The target was the nucleoid-associated protein CFK52_01580 from Chloracidobacterium.

Target sequence: MKLPGLDRLPGFERAMEQMQQKQEEMKRALESARCEGASGGGMVRVTVNGLKQVISVKLDPEALSDKEMLEALIVAAVNEAGRRADEATQQQMQQQMSGLLGNLKIPGMS

The binder was a nanobody (VHH), starting from this sequence: QWQLVESGGGLVQAGGSLRLSCTASGFMSSDYEMGWYRQTAGNEREWVAFILLNGVTVYADSVKGRFTISRDNAKNTVYLQMNSLKPEDTAVYYCAASGYDDSGNPSGEKIYWGQGTPVTVSS

Modelled complex:
Amino acid sequence: MKLPGLDRLPGFERAMEQMQQKQEEMKRALESARCEGASGGGMVRVTVNGLKQVISVKLDPEALSDKEMLEALIVAAVNEAGRRADEATQQQMQQQMSGLLGNLKIPGMS
Amino acid sequence: QWQLVESGGGLVQAGGSLRLSCTASGFMSSDYEMGWYRQTAGNEREWVAFILLNGVTVYADSVKGRFTISRDNAKNTVYLQMNSLKPEDTAVYYCAASGYDDSGNPSGEKIYWGQGTPVTVSS
């Protein structure tokens, strides 16, 4: 539901455009990030981006010898990659929020 | 400092059993993929068994059905129960911790190794 009159303020439109640009920049930064998880001593390696989309999977030939083993190793590697992506996302969101707060320069904020 | 100390190796006749132990110090083994490797003279270390973070165990084809990896988190220790031993199982057995280190790096270049425990299976 729209708040009446806010979209007609000149500074409001520019603020909304800047917020949209910041959100798009953040999405691009997350998409370009790379986090790797591994399992089976490195027999399976999975790379995800900051949005946890899988970018690549690399398998040693030894991992291919047993379907159930391969499936377990893939699950483990994907989950590790996802955990690392969560850590990177938290760090990236802190950097973006710090920059946003710095640009606002709110008096009295420590 | 991180350490892994293996024990339980020795001489056993074919068909016999041994249980290897690996006690971790300086870190909680439950936070990492733990595993066993073995090495014969002149060859590269080969993986034997892993216990994954979610508790799933996986085994090399050559030991499946004969070996069982397990962990006791209260003792910070990982075991390898080796049954129906064959002369081909003769090797130095190494405990390993892998995954990622304190810096968040993945996998294989950050494997912490124990000193190894020799196992000899006589025919």
């Amino acid at each position: 539901m729209k708040l009446p009159g806010l979209d007609r303020l000149p500074g409001f439109e520019r603020a909304m455009e800047q917020m949209q640009q910041k959100q798009e920049e953040m999405k691009r930064a997350l998409e370009s990030a790379r986090c790797e998880g591994a399992s089976g001593g490195g027999m399976v390696r999975v790379t995800v981006n900051g949005l946890k989309q899988v970018i690549s999977v690399k398998l040693d030939p030894e991992a291919l010898s047993d379907k159930e083993m391969l499936e377990a190793l893939i699950v483990a590697a994907v989950n590790e990659a996802g955990r690392r992506a969560d850590e990177a996302t938290q760090q990236q969101m802190q950097q973006q929020m710090s920059g946003l707060l710095g640009n606002l320069k709110i008096p009295g904020m420590s | 400092q991180w350490q892994l100390v293996e024990s339980g190796g020795g001489l056993v006749q074919a068909g016999g059993s041994l249980r290897l132990s690996c006690t971790a110090s300086g870190f909680m083994s439950s936070d990492y993929e733990m595993g066993w490797y073995r090495q014969t003279a002149g060859n590269e270390r080969e993986w034997v068994a892993f216990i994954l973070l979610n508790g799933v165990t996986v085994y090399a084809d050559s030991v499946k059905g004969r070996f069982t990896i397990s962990r006791d988190n209260a003792k910070n220790t990982v075991y390898l129960q080796m049954n129906s031993l064959k002369p081909e199982d003769t090797a130095v057995y190494y405990c390993a911790a892998s995954g990622y280190d304190d810096s968040g790096n993945p996998s294989g270049e950050k494997i912490y190794w124990g000193q190894g425990t020799p196992v000899t299976v006589s025919s």

The site comprised the target's Gly40–Gly42 loop, its flanking strands, and a helical surface including Met69, Ala72, Leu73 and Arg84. Numbering is sequential along each chain rather than by an antibody scheme, and every mutation was in the nanobody. All structures and binding effects here were computed, not measured.

## Step 1: Tyr100

Glutamate went in place of Tyr100, a CDR3 residue resting against target Arg84. This was predicted to destabilize the complex severely, and no reliable binding pose emerged. Pairing an acid with arginine sounds attractive, but apparently could not replace the ring's packing.

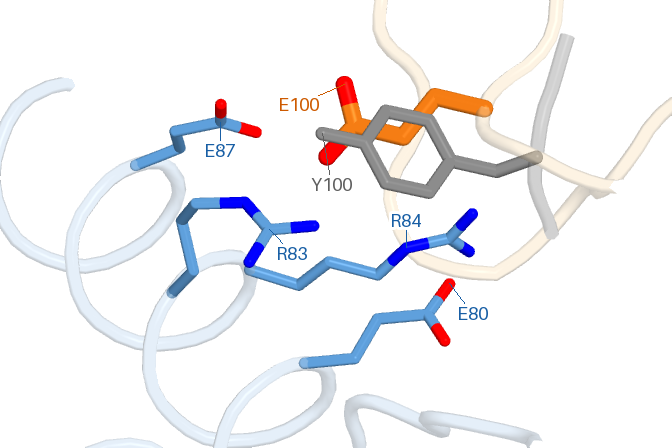
Glutamate (orange) in place of Tyr100 (gray), with target Glu80, Arg83, Arg84 and Glu87 in blue. Throughout, dashed lines are the polar contacts of just the one model drawn; only those that persist from model to model count as bonds in the text.

## Step 2: Ser29

Valine was tried in place of Ser29, in CDR1, which had no consistent target contact. The mutation was predicted to stabilize the complex and entered the working design. Valine made no lasting contact either, so the interface did not explain the gain.

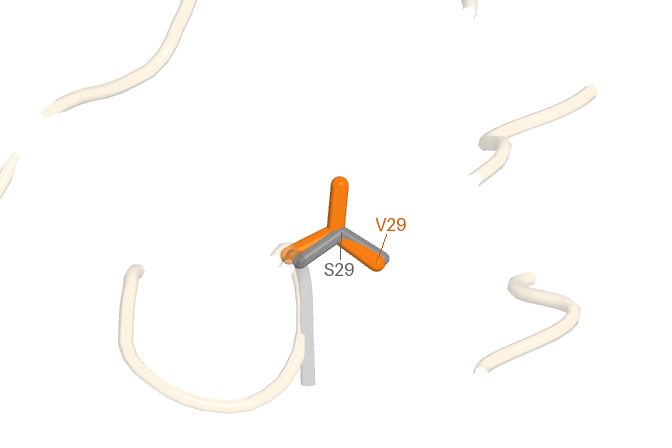
Valine in place of Ser29, with no target residue close enough to show.

## Step 3: Pro106

Next came aspartate in place of Pro106, which lay in CDR3 against target Arg84. Strong destabilization was predicted. The nanobody could not be placed with confidence; perhaps another negative charge suited neither the already acidic loop nor nearby target Glu36.

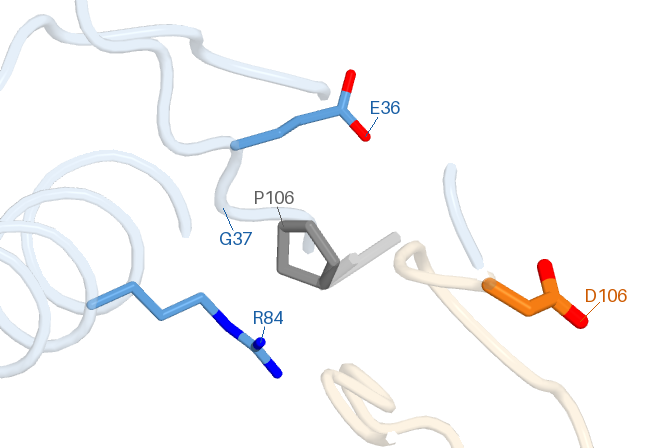
Aspartate in place of Pro106, with target Glu36, Gly37 and Arg84.

## Step 4: Tyr100

Lysine in place of Tyr100 exchanged the ring lying on target Arg84 for a flexible cation. It was predicted to destabilize the complex greatly, leaving the pose uncertain. With both charges faring badly, loss of the ring seemed the common cause.

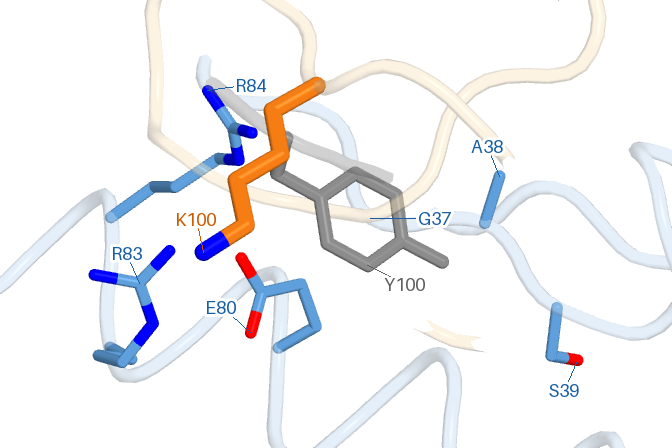
Lysine in place of Tyr100, with target residues including Ala38, Glu80 and Arg84.

## Step 5: Leu52

In CDR2, glutamine went in place of Leu52, which nestled against target Ala72 and Leu73. The prediction was a much less stable complex, with no dependable pose. A polar amide probably paid for shedding water without finding hydrogen-bond partners on this hydrophobic patch.

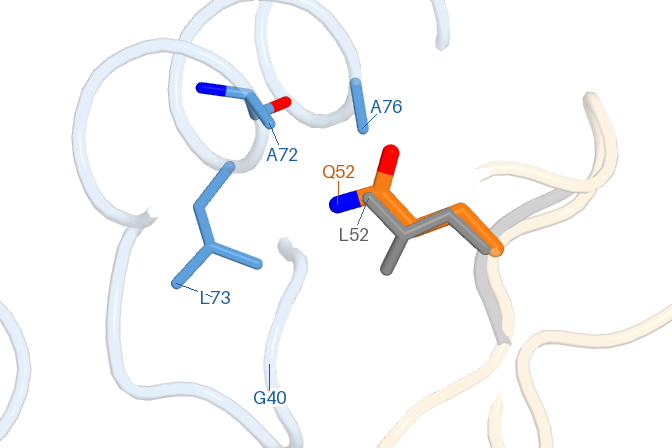
Glutamine in place of Leu52, with target Gly40, Ala72, Leu73 and Ala76.

## Step 6: Tyr100

Glutamate in place of Tyr100, the packing partner of target Arg84, was now tested with Val29 present. Once more it was predicted to destabilize the complex severely and gave no credible pose. Val29 evidently did not compensate for the missing ring.

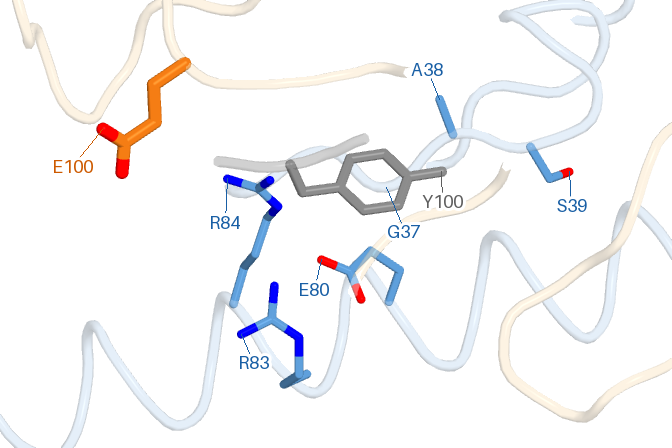
Glutamate in place of Tyr100, with target residues including Gly37, Glu80 and Arg84.

## Step 7: Ser98

Valine was put in place of Ser98, a CDR3 residue that only grazed target Gly41. This was predicted to destabilize the complex, though less than the earlier losses. No clear pose resulted, but a branched side chain may have crowded the glycine loop.

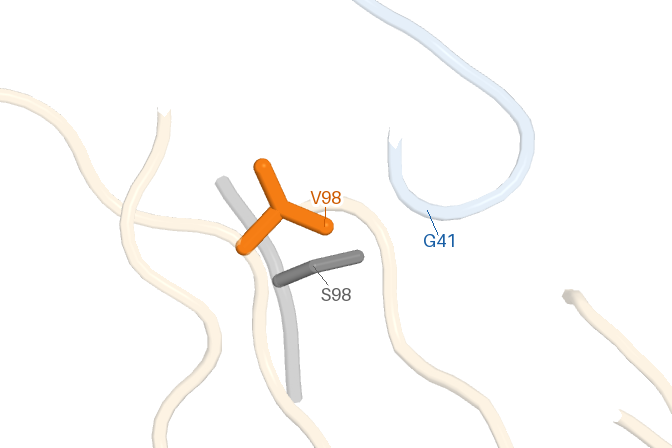
Valine in place of Ser98, with target Gly41.

## Step 8: Glu33

Tyrosine went in place of Glu33 in CDR1. The glutamate had touched target Ser39 and Gly40 and hydrogen-bonded to the backbone of Gly40 and Gly41. A large loss of stability was predicted, with the pose unresolved. Glycines leave backbone NH groups accessible to a carboxylate, an arrangement a bulky phenol probably could not reproduce.

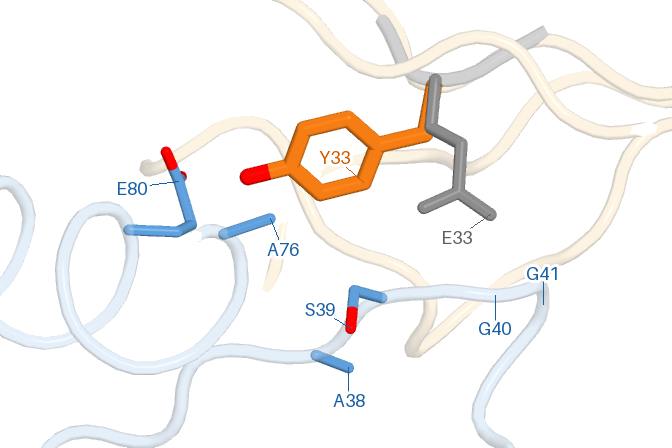
Tyrosine in place of Glu33, with target residues including Ser39, Gly40 and Gly41.

## Step 9: Tyr100

Threonine in place of Tyr100 put a small, neutral residue where the ring had met target Arg84. It was predicted to destabilize the complex sharply. No trustworthy pose emerged, suggesting that unwanted charge was not the whole problem at this position.

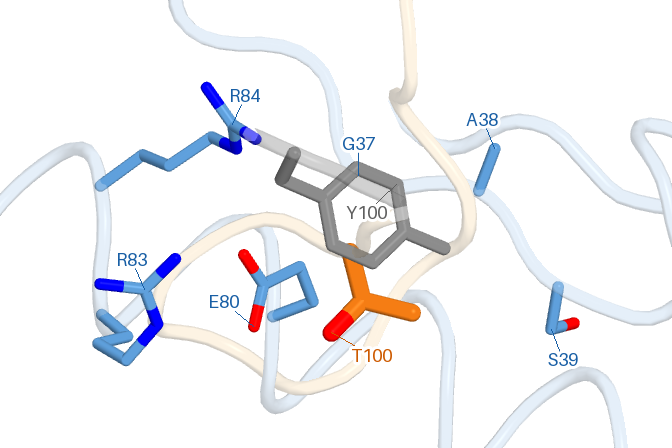
Threonine in place of Tyr100, with target residues including Ala38, Glu80 and Arg84.

## Step 10: Asp102

Arginine in place of Asp102 reversed a CDR3 charge that had no persistent target contact. The complex was predicted to be far less stable, and its geometry was uncertain. Existing contacts offered no explanation, although repulsion from target Arg83 or Arg84 was plausible.

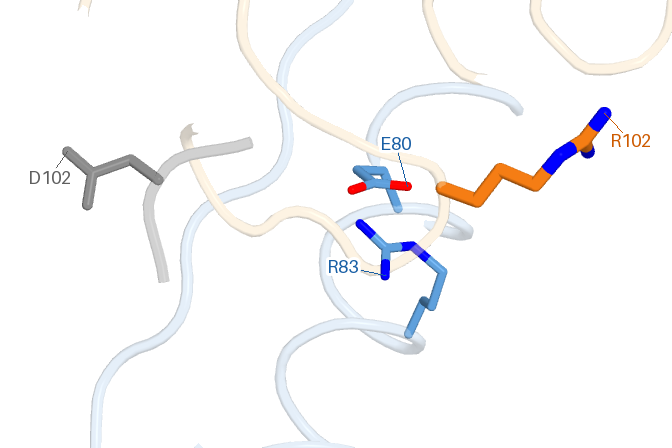
Arginine in place of Asp102, with target Glu80 and Arg83.

## Step 11: Leu52

Isoleucine in place of Leu52 offered target Ala72 and Leu73 an isomer of their packing partner. This was predicted to destabilize the complex heavily, without a reliable pose. Hydrophobicity alone seemed insufficient: isoleucine branches closer to the backbone and may not have fitted the same space.

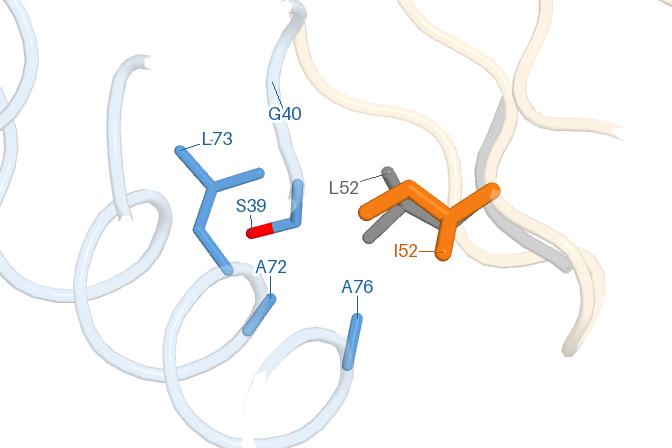
Isoleucine in place of Leu52, with target residues including Ala72, Leu73 and Ala76.

## Step 12: Pro106

Serine went in place of Pro106, which leaned on target Arg84. Predicted to stabilize the complex, it joined Val29 in the working design. Ser106 had no regular target contact, but the nanobody's Tyr100 gained packing against target Glu36 and a hydrogen bond to its backbone. Serine may have let CDR3 settle differently without the charge that aspartate brought.

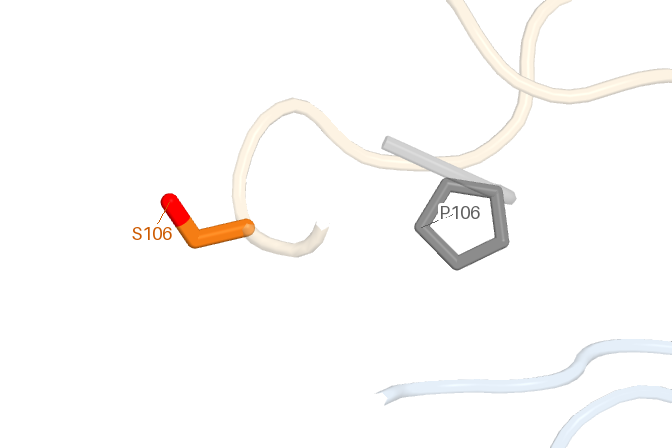
Serine in place of Pro106, with no target residue near enough to draw.

## Step 13: Leu53

Valine was tested in place of Leu53, a CDR2 residue that brushed target Glu80 and Arg83. Severe destabilization was predicted, and no convincing pose remained. Such light contacts hardly explained so large an effect; branching near the backbone might have disturbed CDR2.

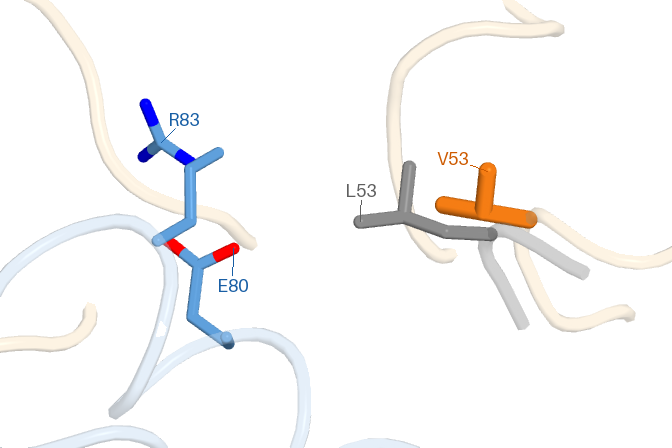
Valine in place of Leu53, with target Glu80 and Arg83.

## Step 14: Glu33

Serine in place of Glu33 shortened the side chain that hydrogen-bonded to the backbone of target Gly40 and Gly41. The mutation was predicted to destabilize the complex greatly and left the pose undefined. Like tyrosine, serine lacks a carboxylate, which was probably what held this loop.

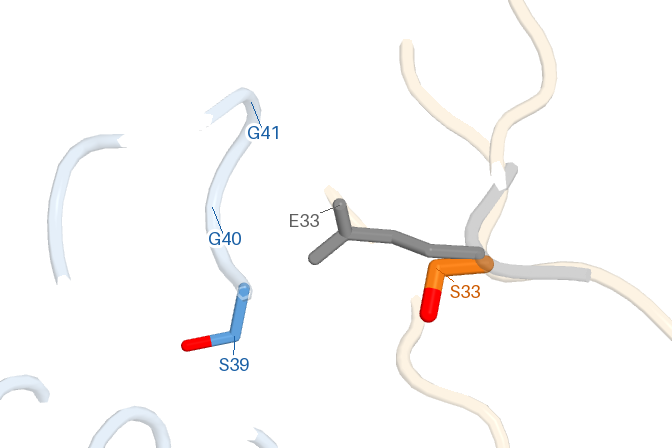
Serine in place of Glu33, with target Ser39, Gly40 and Gly41.

## Step 15: Leu52

Tyrosine went in place of Leu52, which by now contacted target Ala72, Leu73 and Ala76. Predicted stability fell steeply, with no secure placement of the nanobody. Together with glutamine and isoleucine, this suggested a patch selective for leucine's shape as well as its nonpolar surface.

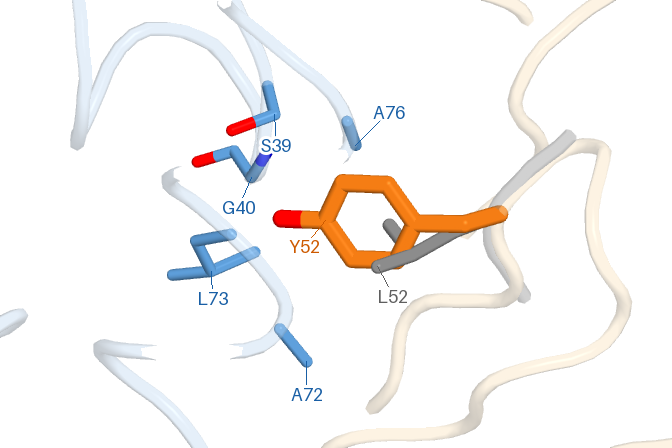
Tyrosine in place of Leu52, with target residues including Ala72, Leu73 and Ala76.

## Step 16: Glu109

In CDR3, tyrosine went in place of Glu109, which touched target Ala38 and hydrogen-bonded to the Gly42 backbone. It was predicted to stabilize the complex and was carried forward.

Tyr109 kept both interactions and added packing against target Gly41, Gly42 and Arg45. Meanwhile, the nanobody's Tyr100 lost a hydrogen bond to the target's Ala38 backbone and gained one to Glu36. The new ring probably helped by covering more of the exposed glycine surface.

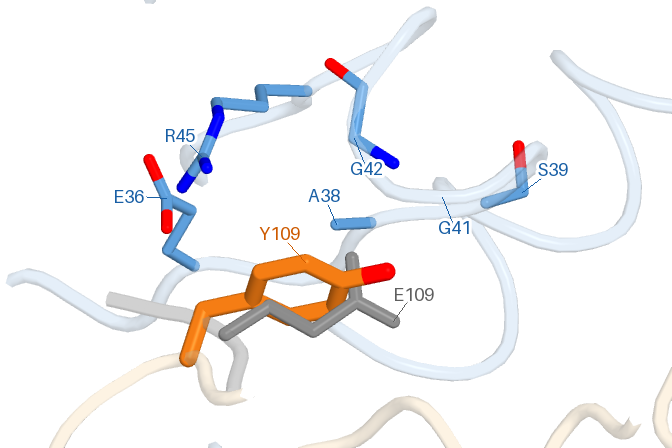
Tyrosine in place of Glu109, with target residues including Ala38, Gly41, Gly42 and Arg45.

## Step 17: Tyr100

Arginine was tried in place of Tyr100, which now hydrogen-bonded to target Glu36 and lay against Glu36, Gly37, Ala38, Glu80 and Arg84. This was predicted to destabilize the complex. Arg100 formed a salt bridge with target Glu87, but the ring's contacts disappeared, and the nanobody's Tyr109 lost touch with target Arg45. An ion pair apparently could not replace packing across both strand and helix.

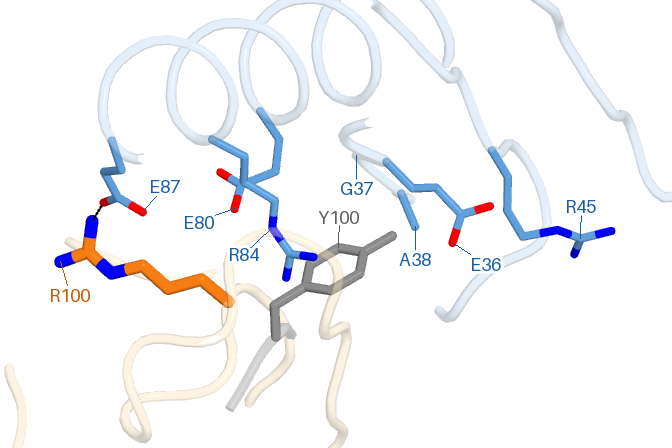
Arginine in place of Tyr100, with target residues including Glu36, Arg45, Arg84 and Glu87.

## Step 18: Leu53

Asparagine went in place of Leu53, which at this stage had no sustained target contact. Predicted stability was essentially unchanged, and the working design kept leucine. Asparagine did not engage the target either. Like leucine, it lacks valine's branch next to the backbone, which might explain the tolerance, though valine was tested before Tyr109 was present.

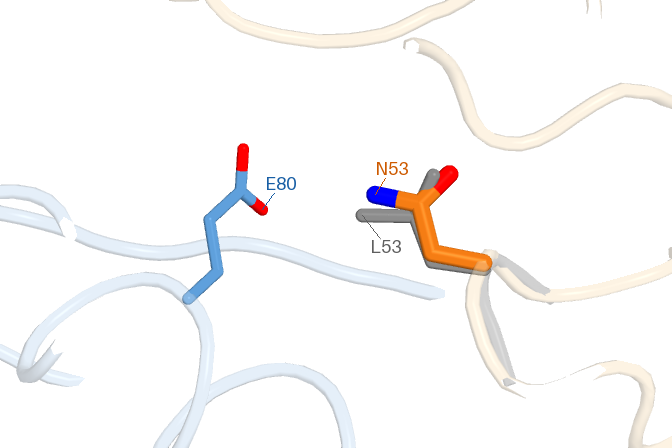
Asparagine in place of Leu53, with target Glu80.

## The resulting design

The best variant carried valine in place of Ser29, serine in place of Pro106 and tyrosine in place of Glu109. It was predicted to form a far more stable complex than the starting nanobody, with moderate confidence in the modelled interface.

Final sequence: QWQLVESGGGLVQAGGSLRLSCTASGFMVSDYEMGWYRQTAGNEREWVAFILLNGVTVYADSVKGRFTISRDNAKNTVYLQMNSLKPEDTAVYYCAASGYDDSGNSSGYKIYWGQGTPVTVSS

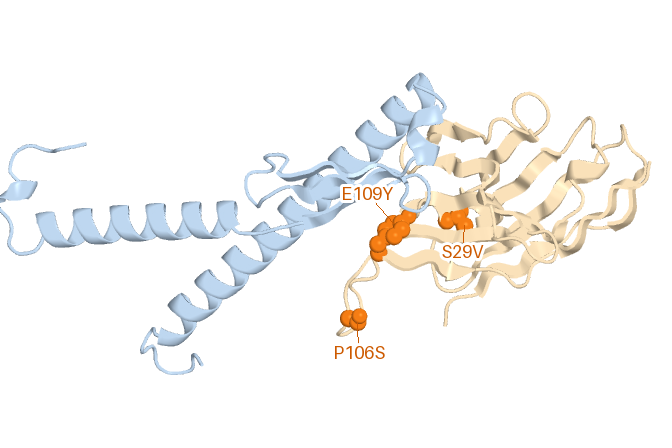
The final complex, with the target pale blue, the nanobody pale orange and the mutated side chains as orange spheres.

## What the predictions favored

At the target's glycine loop, the predictions favored backbone hydrogen bonds from the nanobody's Glu33 carboxylate and from Tyr109, whose ring added packing. They preferred leucine at 52 against target Ala72 and Leu73, and tyrosine at 100 spanning strand and helix. The nanobody's Asp102 ended in a salt bridge with target Arg84, consistent with the cost of reversing its charge. Val29 and Ser106 appeared to help indirectly.

The nanobody's Trp47, Phe50 and Val58 together covered target Gly40, Gly41, Met43 and Met69. Its Lys64 paired with target Asp66, despite the like charge of binder Asp61 nearby. None of these positions was varied, so their preferences remained untested.

The predictions argued against losing the carboxylate at 33 or the ring at 100, reshaping the side chain at 52, and placing valine at 53 or 98, arginine at 102 or aspartate at 106.